User: Which surface does my 64-residue minibinder cover on the abasic site processing protein from Phenylobacterium?
Target: MCNEYRFSQARDAISAQWAQLQIPVVWLDAAANRPPGEPIKPTDRATILRPADPASPRAGLAGLDLRWWMVPYFHKGSVKDWRSMCTNARFETVDTAPTFRGPYKARRCIVPLTSFIEYSKPPGWKKGQPKTRHEISWAGGDIRYFAGLWDRATPADMPEGLESFTSSPAPAAPMSSPSTTARRPC
Starting binder: MSDILDVRETRVGDDFTITVKEVAPDGWVRIELTNPSVSIMIEFRGRSAADRDAFVDAVIRILS

Co-folded model of the target and the binder:
């Protein structure tokens, strides 16, 4: 299950990376006081980048922390009442599902990470048994980006608004993964 | 193990190149933004060629 990842670098590493392409990153909030490399799990706040102004070419990127586990704009109950798993958009329905179709069309983002976690079923696995945990990273601890979607809701318990995101499934790594799993994207 | 089906390149001034690679058969796309100093890689899964082209064009428009 693709419900855990890490970002083991500071925001300055993101900004420095994009600055080498002459693309500014404007940070819209203060960085969370989180130890580098702490696991990011569903409902955690985590960094995303989105267009600073989608209508203005070369305006660069805006960076901020959003809640991971997307709560769509149409959800009016409390945050806890939103129970559909939205940590990763399903590839098959992303353009038609009510939760994702608006964000898929108009509210895309990218999600920086240095590693992500996959689980595999060992041989003879039965429901209720533990799965094998794998951490997939890139050489040198490089930053990679996954495509994501975001939305803004006004849940009953958060009238000031809640911005939240989902990410695409992890890529398959058929030849170089330290994991030997045959796995489904989340 | 030849996974690359389609490659597109676009230069953004003298600053960097956008390279788009499709990894068959899974529909995974990697967008690489590169110059001599840095390589930034964005990965996503596209539903169709039109969807992939639309996302790539949006990235190019915002960045160029």
């Amino acid at each position: 299950m693709c419900n855990e990842y890490r970002f083991s670098q500071a925001r300055d590493a993101i900004s420095a990376q994009w600055a080498q392409l002459q693309i500014p990153v404007v940070w819209l909030d203060a960085a969370a006081n989180r130890p580098p490399g702490e696991p990011i799990k569903p409902t955690d706040r985590a960094t995303i980048l989105r267009p600073a102004d989608p209508a203005s070419p070369r305006a660069g990127l805006a960076g901020l922390d959003l809640r991971w586990w997307m709560v769509p704009y149409f959800h009016k109950g409390s945050v806890k009442d939103w129970r559909s798993m939205c940590t990763n958009a399903r590839f098959e329905t992303v353009d038609t599902a009510p939760t994702f179709r608006g964000p898929y069309k108009a509210r895309r983002c990218i999600v920086p990470l240095t590693s992500f976690i996959e689980y595999s079923k060992p041989p003879g696995w039965k429901k209720g048994q533990p799965k094998t945990r794998h951490e997939i990273s890139w050489a040198g601890g490089d930053i990679r980006y996954f495509a994501g979607l975001w939305d803004r809701a006004t849940p009953a318990d958060m009238p000031e608004g809640l911005e939240s995101f989902t990410s695409s499934p992890a890529p398959a790594a058929p030849m170089s993964s330290p994991s030997t799993t045959a796995r489904r994207p989340c | 193990m030849s996974d690359i089906l389609d490659v597109r390149e676009t230069r953004v001034g003298d600053d960097f190149t956008i390279t788009v690679k499709e990894v068959a058969p899974d529909g995974w796309v990697r967008i690489e933004l590169t110059n001599p100093s840095v390589s930034i890689m964005i990965e996503f899964r596209g539903r169709s060629a039109a969807d992939r082209d639309a996302f790539v064009d949006a990235v190019i428009r915002i960045l160029s």

Model: It covers an exposed strand edge at target Tyr145 and Ala147, and a neighboring hydrophobic patch around target Trp18 and Leu21. The binder's fourth strand pairs with that edge, with its helix alongside. All structures and outcomes here are computed, and none is measured. Each mutant is compared with the reference, the best design so far.

User: Binder Ile40 touches target Gln17, Trp18, Leu21 and Tyr145, while binder Phe55 meets target Arg108 and Ala147. Would you expect I40F+F55H to help engagement?

Model: No, it should hinder engagement severely. No reliable pose emerges, and this pair alone cannot show which swap is responsible.

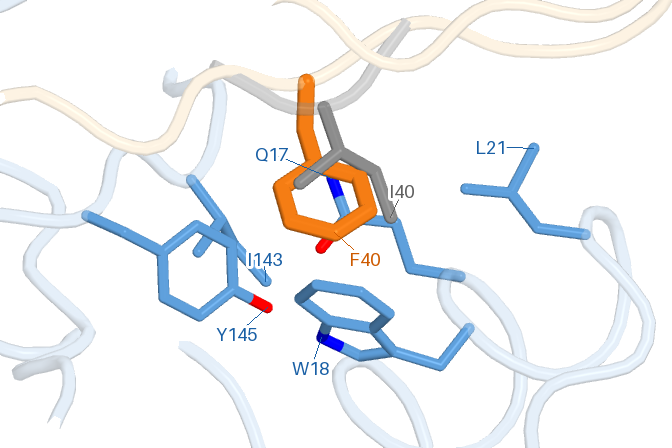
I40F overlaid on the earlier pose, with the old side chain gray, the new one orange, and target Gln17, Trp18, Leu21 and Tyr145 blue. Here and below, any dashes link polar atoms that lie close in one sampled model; the text counts only contacts that most of the models share.

User: Binder Asn35 hydrogen-bonds to the backbone of target Gln20. What does N35D do to the interaction?

Model: It is predicted to loosen it greatly, leaving the binder's placement uncertain. Asparagine probably donates a hydrogen bond to the backbone carbonyl, which charged aspartate cannot do.

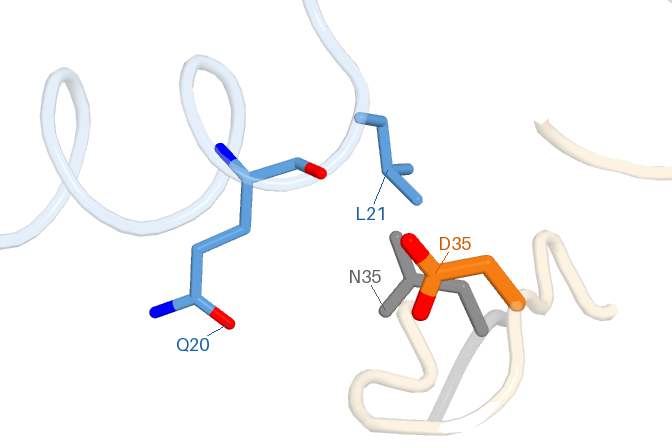
N35D with target Gln20 and Leu21.

User: Binder Leu63, on the helix, grazes target Trp18 and Ile23. Does L63M raise, lower or preserve binding?

Model: It preserves predicted binding. Methionine rests against target Trp18 and Leu61, apparently an even hydrophobic trade, so leucine stays.

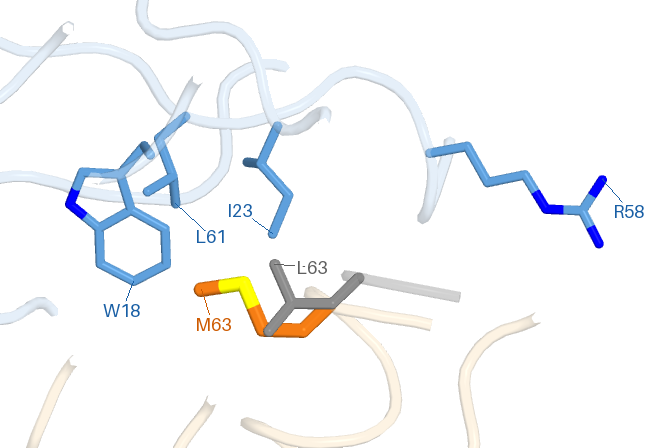
L63M with target Trp18, Ile23 and Leu61.

User: Binder Phe16, in a loop, leans on target Leu21 and Ile23. Would ordering F16Y give me a better binder?

Model: No, an equivalent one is expected. Tyrosine keeps both contacts, suggesting that either ring serves. Binder Leu63 also reaches target Leu61, but the reference stands.

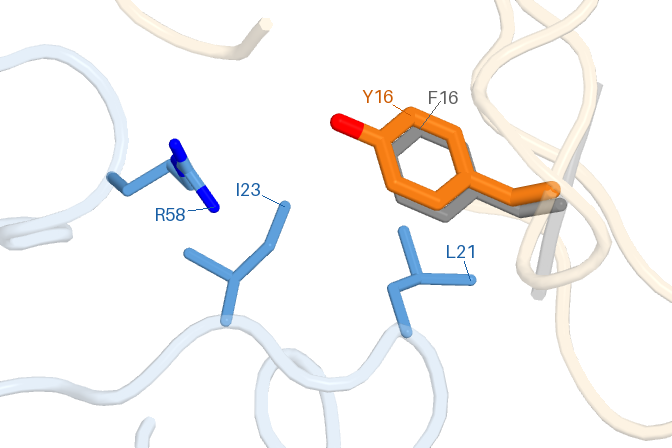
F16Y with target Leu21, Ile23 and Arg58.

User: Would you expect I40F alone to help, where binder Ile40 sits among target Gln17, Trp18, Leu21 and Tyr145?

Model: No, it should hinder engagement badly. The complex has no dependable pose, probably because the ring is too bulky for this pocket. This swap suffices to explain the earlier double mutant's loss, leaving the effect of F55H unknown.

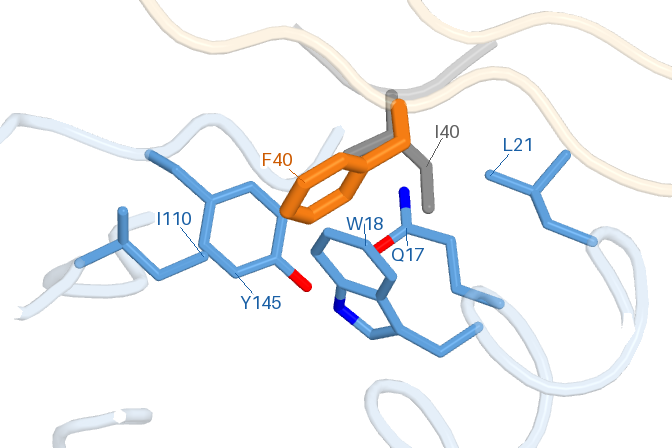
I40F overlaid on the earlier pose, with target Trp18, Leu21, Ile110 and Tyr145.

User: Say what N35P does, given binder Asn35's bond to the target Gln20 backbone.

Model: It sharply loosens the modelled interaction, and no convincing arrangement remains. Like aspartate, proline lacks the side-chain donor, which suggests a shared cause. It may also distort the binder's third strand.

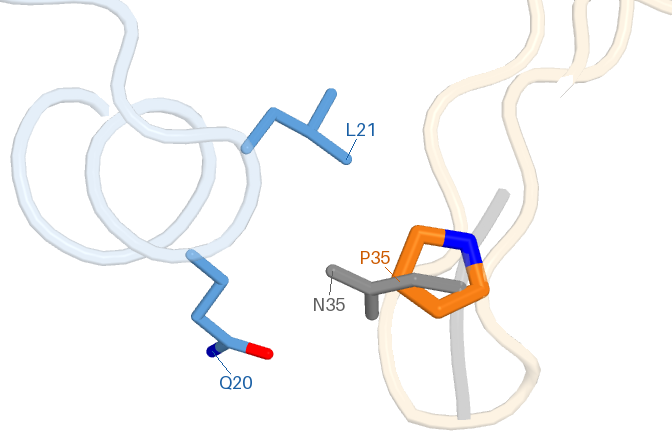
N35P with target Gln20 and Leu21.

User: Binder Asp14, in a loop, has no lasting contact. Binder Glu43 forms a salt bridge with target Arg144, touches Phe146, and pairs with the Tyr145 and Ala147 backbones. Does D14H+E43Y raise, lower or preserve binding?

Model: It raises predicted binding and becomes the reference. Binder His14 meets target Gln22, while binder Tyr43 lies against target Arg144 and Phe146 and keeps the backbone pairing. The pose shifts, separating binder Asp15 from target Gln22 and binder Phe16 from target Ile23. Aromatic packing may outweigh the lost salt bridge, but neither swap can be credited alone.

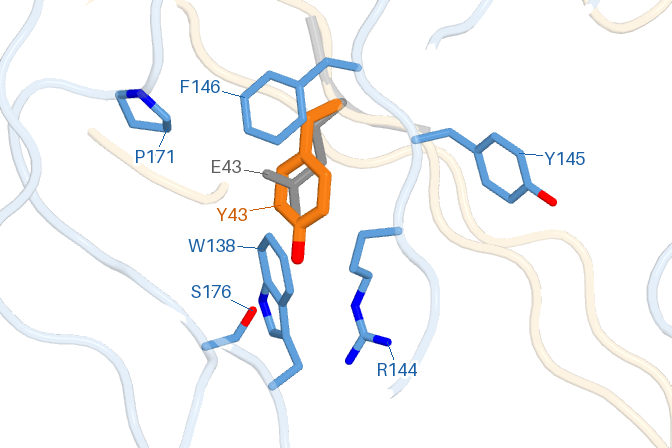
E43Y with target Trp138, Arg144, Tyr145 and Phe146.

User: Binder Met41 touches target Arg144 and pairs with the Tyr145 backbone; binder Ala54, on the helix, has no stable partner. Would ordering M41Y+A54G improve on what I have?

Model: No, it should be equivalent, so neither swap is kept. Binder Tyr41 retains both interactions, plausibly because backbone pairing depends little on this side chain, and Gly54 still has no steady contact. Binder Phe16 regains target Ile23, and binder Asn35 adds target Leu21.

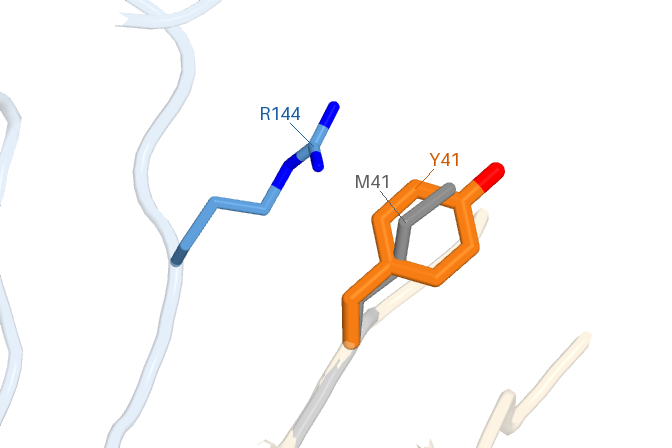
M41Y with target Arg144.

User: Binder Ser37, in a loop, only brushes target Gln20. Would you expect S37T to help?

Model: No, predicted engagement seems unaffected, and serine stays. Threonine hydrogen-bonds to target Gln20, and the same extra contacts appear at binder Phe16 and Asn35. The new bond may merely replace one with water.

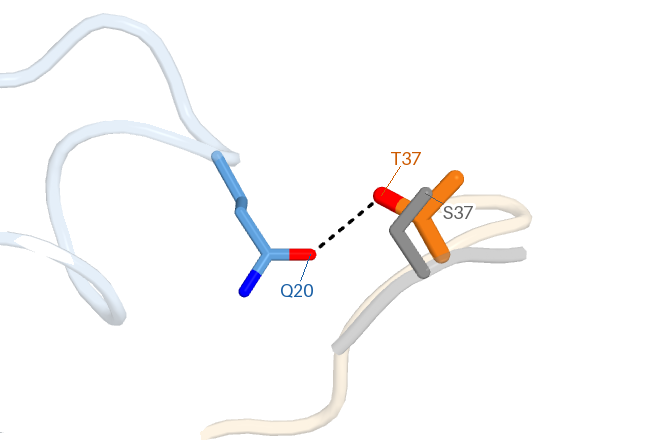
S37T with target Gln20.

User: On this reference, what does N35D do where binder Asn35 bonds to the target Gln20 backbone?

Model: It again loosens the computed interaction greatly. Aspartate only skims target Gln20 and Leu21, with the hydrogen bond gone, supporting the need for a donor.

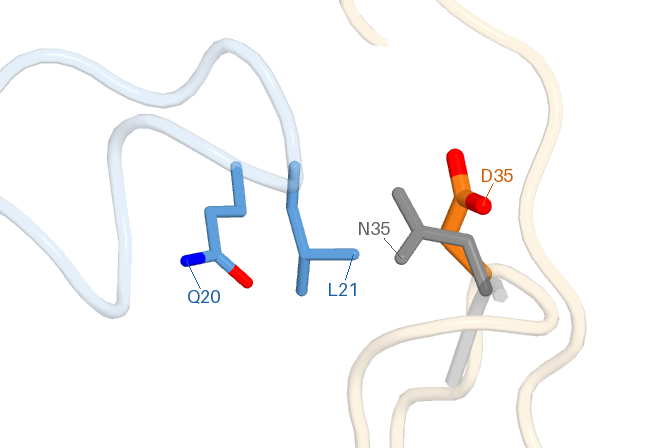
N35D beside target Gln20 and Leu21.

User: Binder Phe55 rests on target Arg108 and Ala147. Does F55Y raise, lower or preserve binding?

Model: It should preserve it, and the reference is unchanged. Tyrosine keeps both contacts, while binder Phe16 regains target Ile23. The hydroxyl seems to add little.

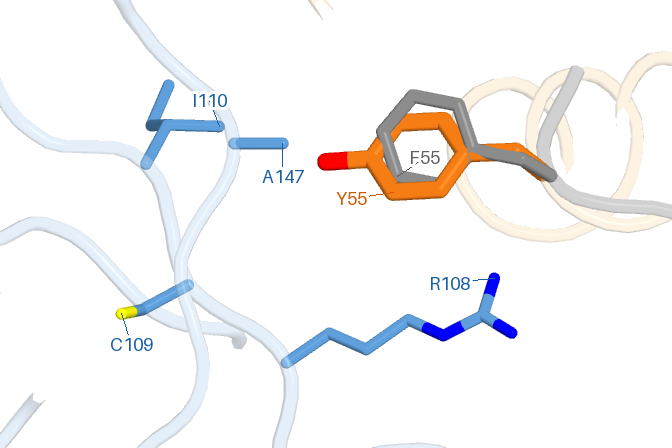
F55Y with target Arg108, Ile110 and Ala147.

User: Binder Ala58, on the helix, makes no consistent contact. Would ordering A58W give me a better binder?

Model: Yes, a better one is predicted, and it becomes the reference. Tryptophan spans target Pro51, Arg108, Cys109 and Ile110, probably covering surface that alanine cannot reach. Binder Trp28 also picks up target Ser168.

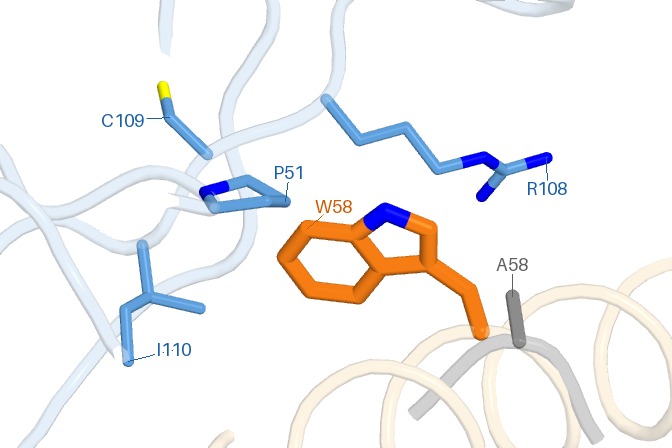
A58W with target Pro51, Arg108, Cys109 and Ile110.

User: Binder Arg45, on the fourth strand, touches target Phe91, and binder Phe55 meets target Arg108 and Ala147. Would you expect R45Q+F55V to help?

Model: No, modelled engagement seems unaffected, so neither carries forward. Glutamine keeps target Phe91, while valine scarcely reaches target Arg108. Binder Arg47 gains hydrogen bonds to the target Phe91 and Glu92 backbones, but binder Asp51 nears the like-charged target Asp95, and binder Ile62 loses target Leu61. These changes may offset each other.

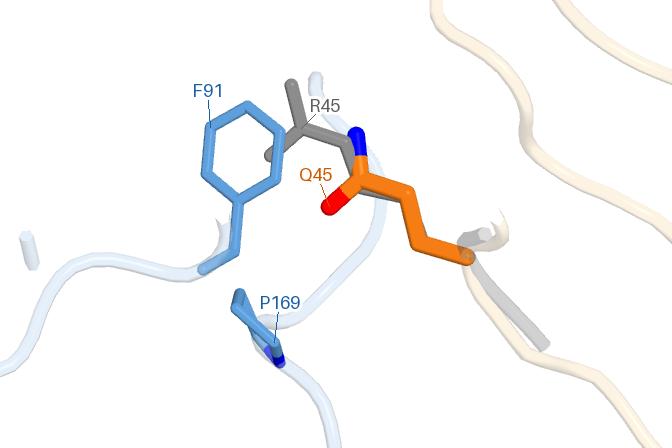
R45Q with target Phe91 and Pro169.

User: Binder Ile40 nestles among target Gln17, Trp18, Leu21 and Tyr145. Binder Tyr43 touches target Arg144, Phe146 and Met175, besides its backbone pairing. Say what I40R+Y43T does.

Model: It is predicted to loosen the interaction drastically, with no trustworthy pose. Burying a long, charged arginine is a likely cause, given this pocket's response to phenylalanine, but losing the tyrosine ring may contribute.

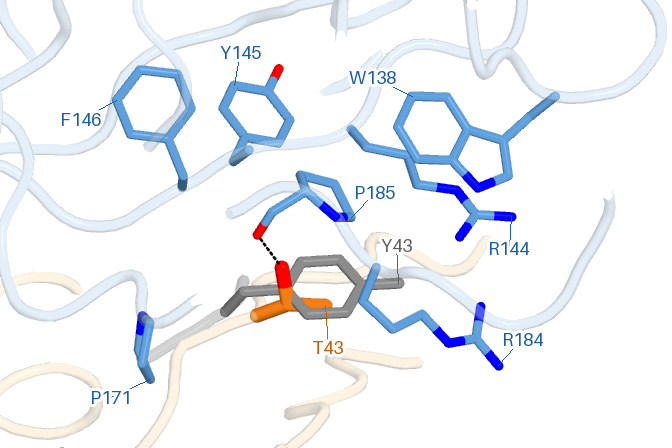
Y43T with target Trp138, Arg144, Tyr145 and Phe146.

User: Consider M41Y alone, where binder Met41 meets target Arg144 and the Tyr145 backbone. Does it raise, lower or preserve binding?

Model: It preserves computed binding. Both interactions persist, suggesting that either side chain can lie along the arginine. Methionine stays.

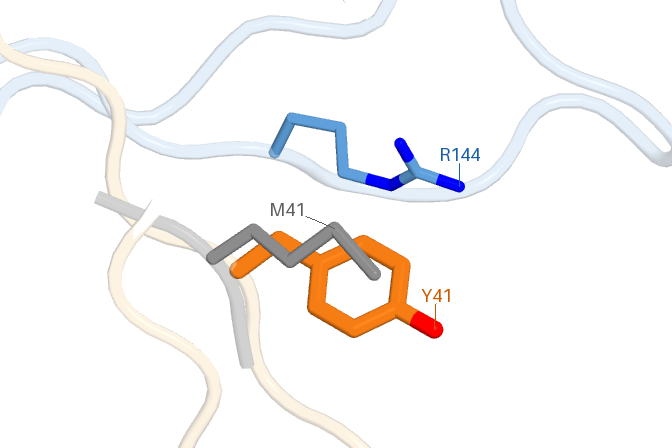
M41Y beside target Arg144.

User: Binder Val23, on the second strand, lightly touches target Pro174. Would ordering V23R give me a better binder?

Model: Yes, a better one is expected, and it becomes the reference. Arginine itself finds no steady target partner. Binder Asp15 regains target Gln22 and binder Phe44 gains target Ser168 and Pro169, while binder Trp28 leaves target Ser168, Pro169 and Ala170. These contacts do not clearly explain the gain.

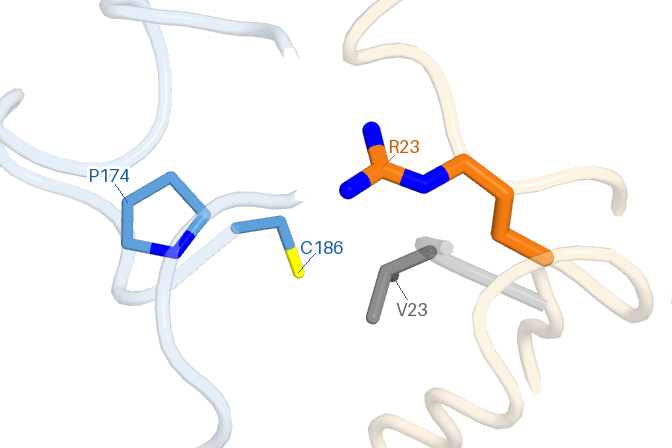
V23R with target Pro174 and Cys186.

User: Which design is best overall?

Model: The one carrying D14H+V23R+E43Y+A58W is predicted to bind far better than the start, with a confidently modelled interface.
Its sequence: MSDILDVRETRVGHDFTITVKERAPDGWVRIELTNPSVSIMIYFRGRSAADRDAFVDWVIRILS

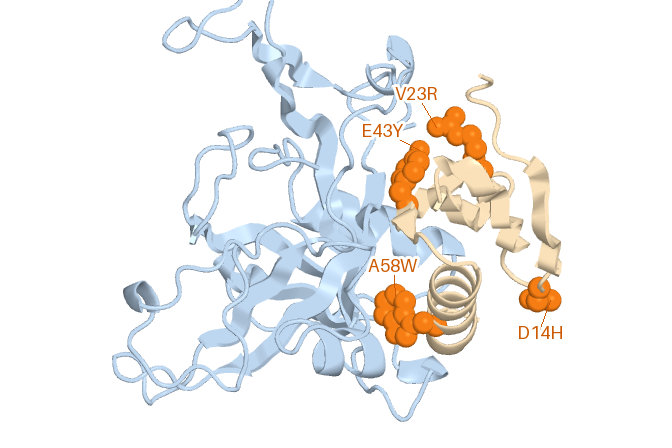
The final complex, with the target pale blue, the binder pale orange and the changed side chains as orange spheres.

User: What does this target want from a binder?

Model: The predictions favor a strand whose positions 41 and 43 pair with the backbone of target Tyr145 and Ala147. Beside it, they favor a compact aliphatic side chain at binder Ile40, a hydrogen-bond donor at Asn35, and a large ring at Trp58 to cover the target's Pro51 and Ile110 patch. Binder Tyr43 is supported only together with His14, and Arg23 helps for unclear reasons.

Binder positions 16, 37, 41, 55 and 63 tolerate broadly similar side chains without benefit, so an added contact need not mean a gain. The predictions argue against aspartate or proline at binder position 35, and against a bulky ring, and probably a charge, at 40.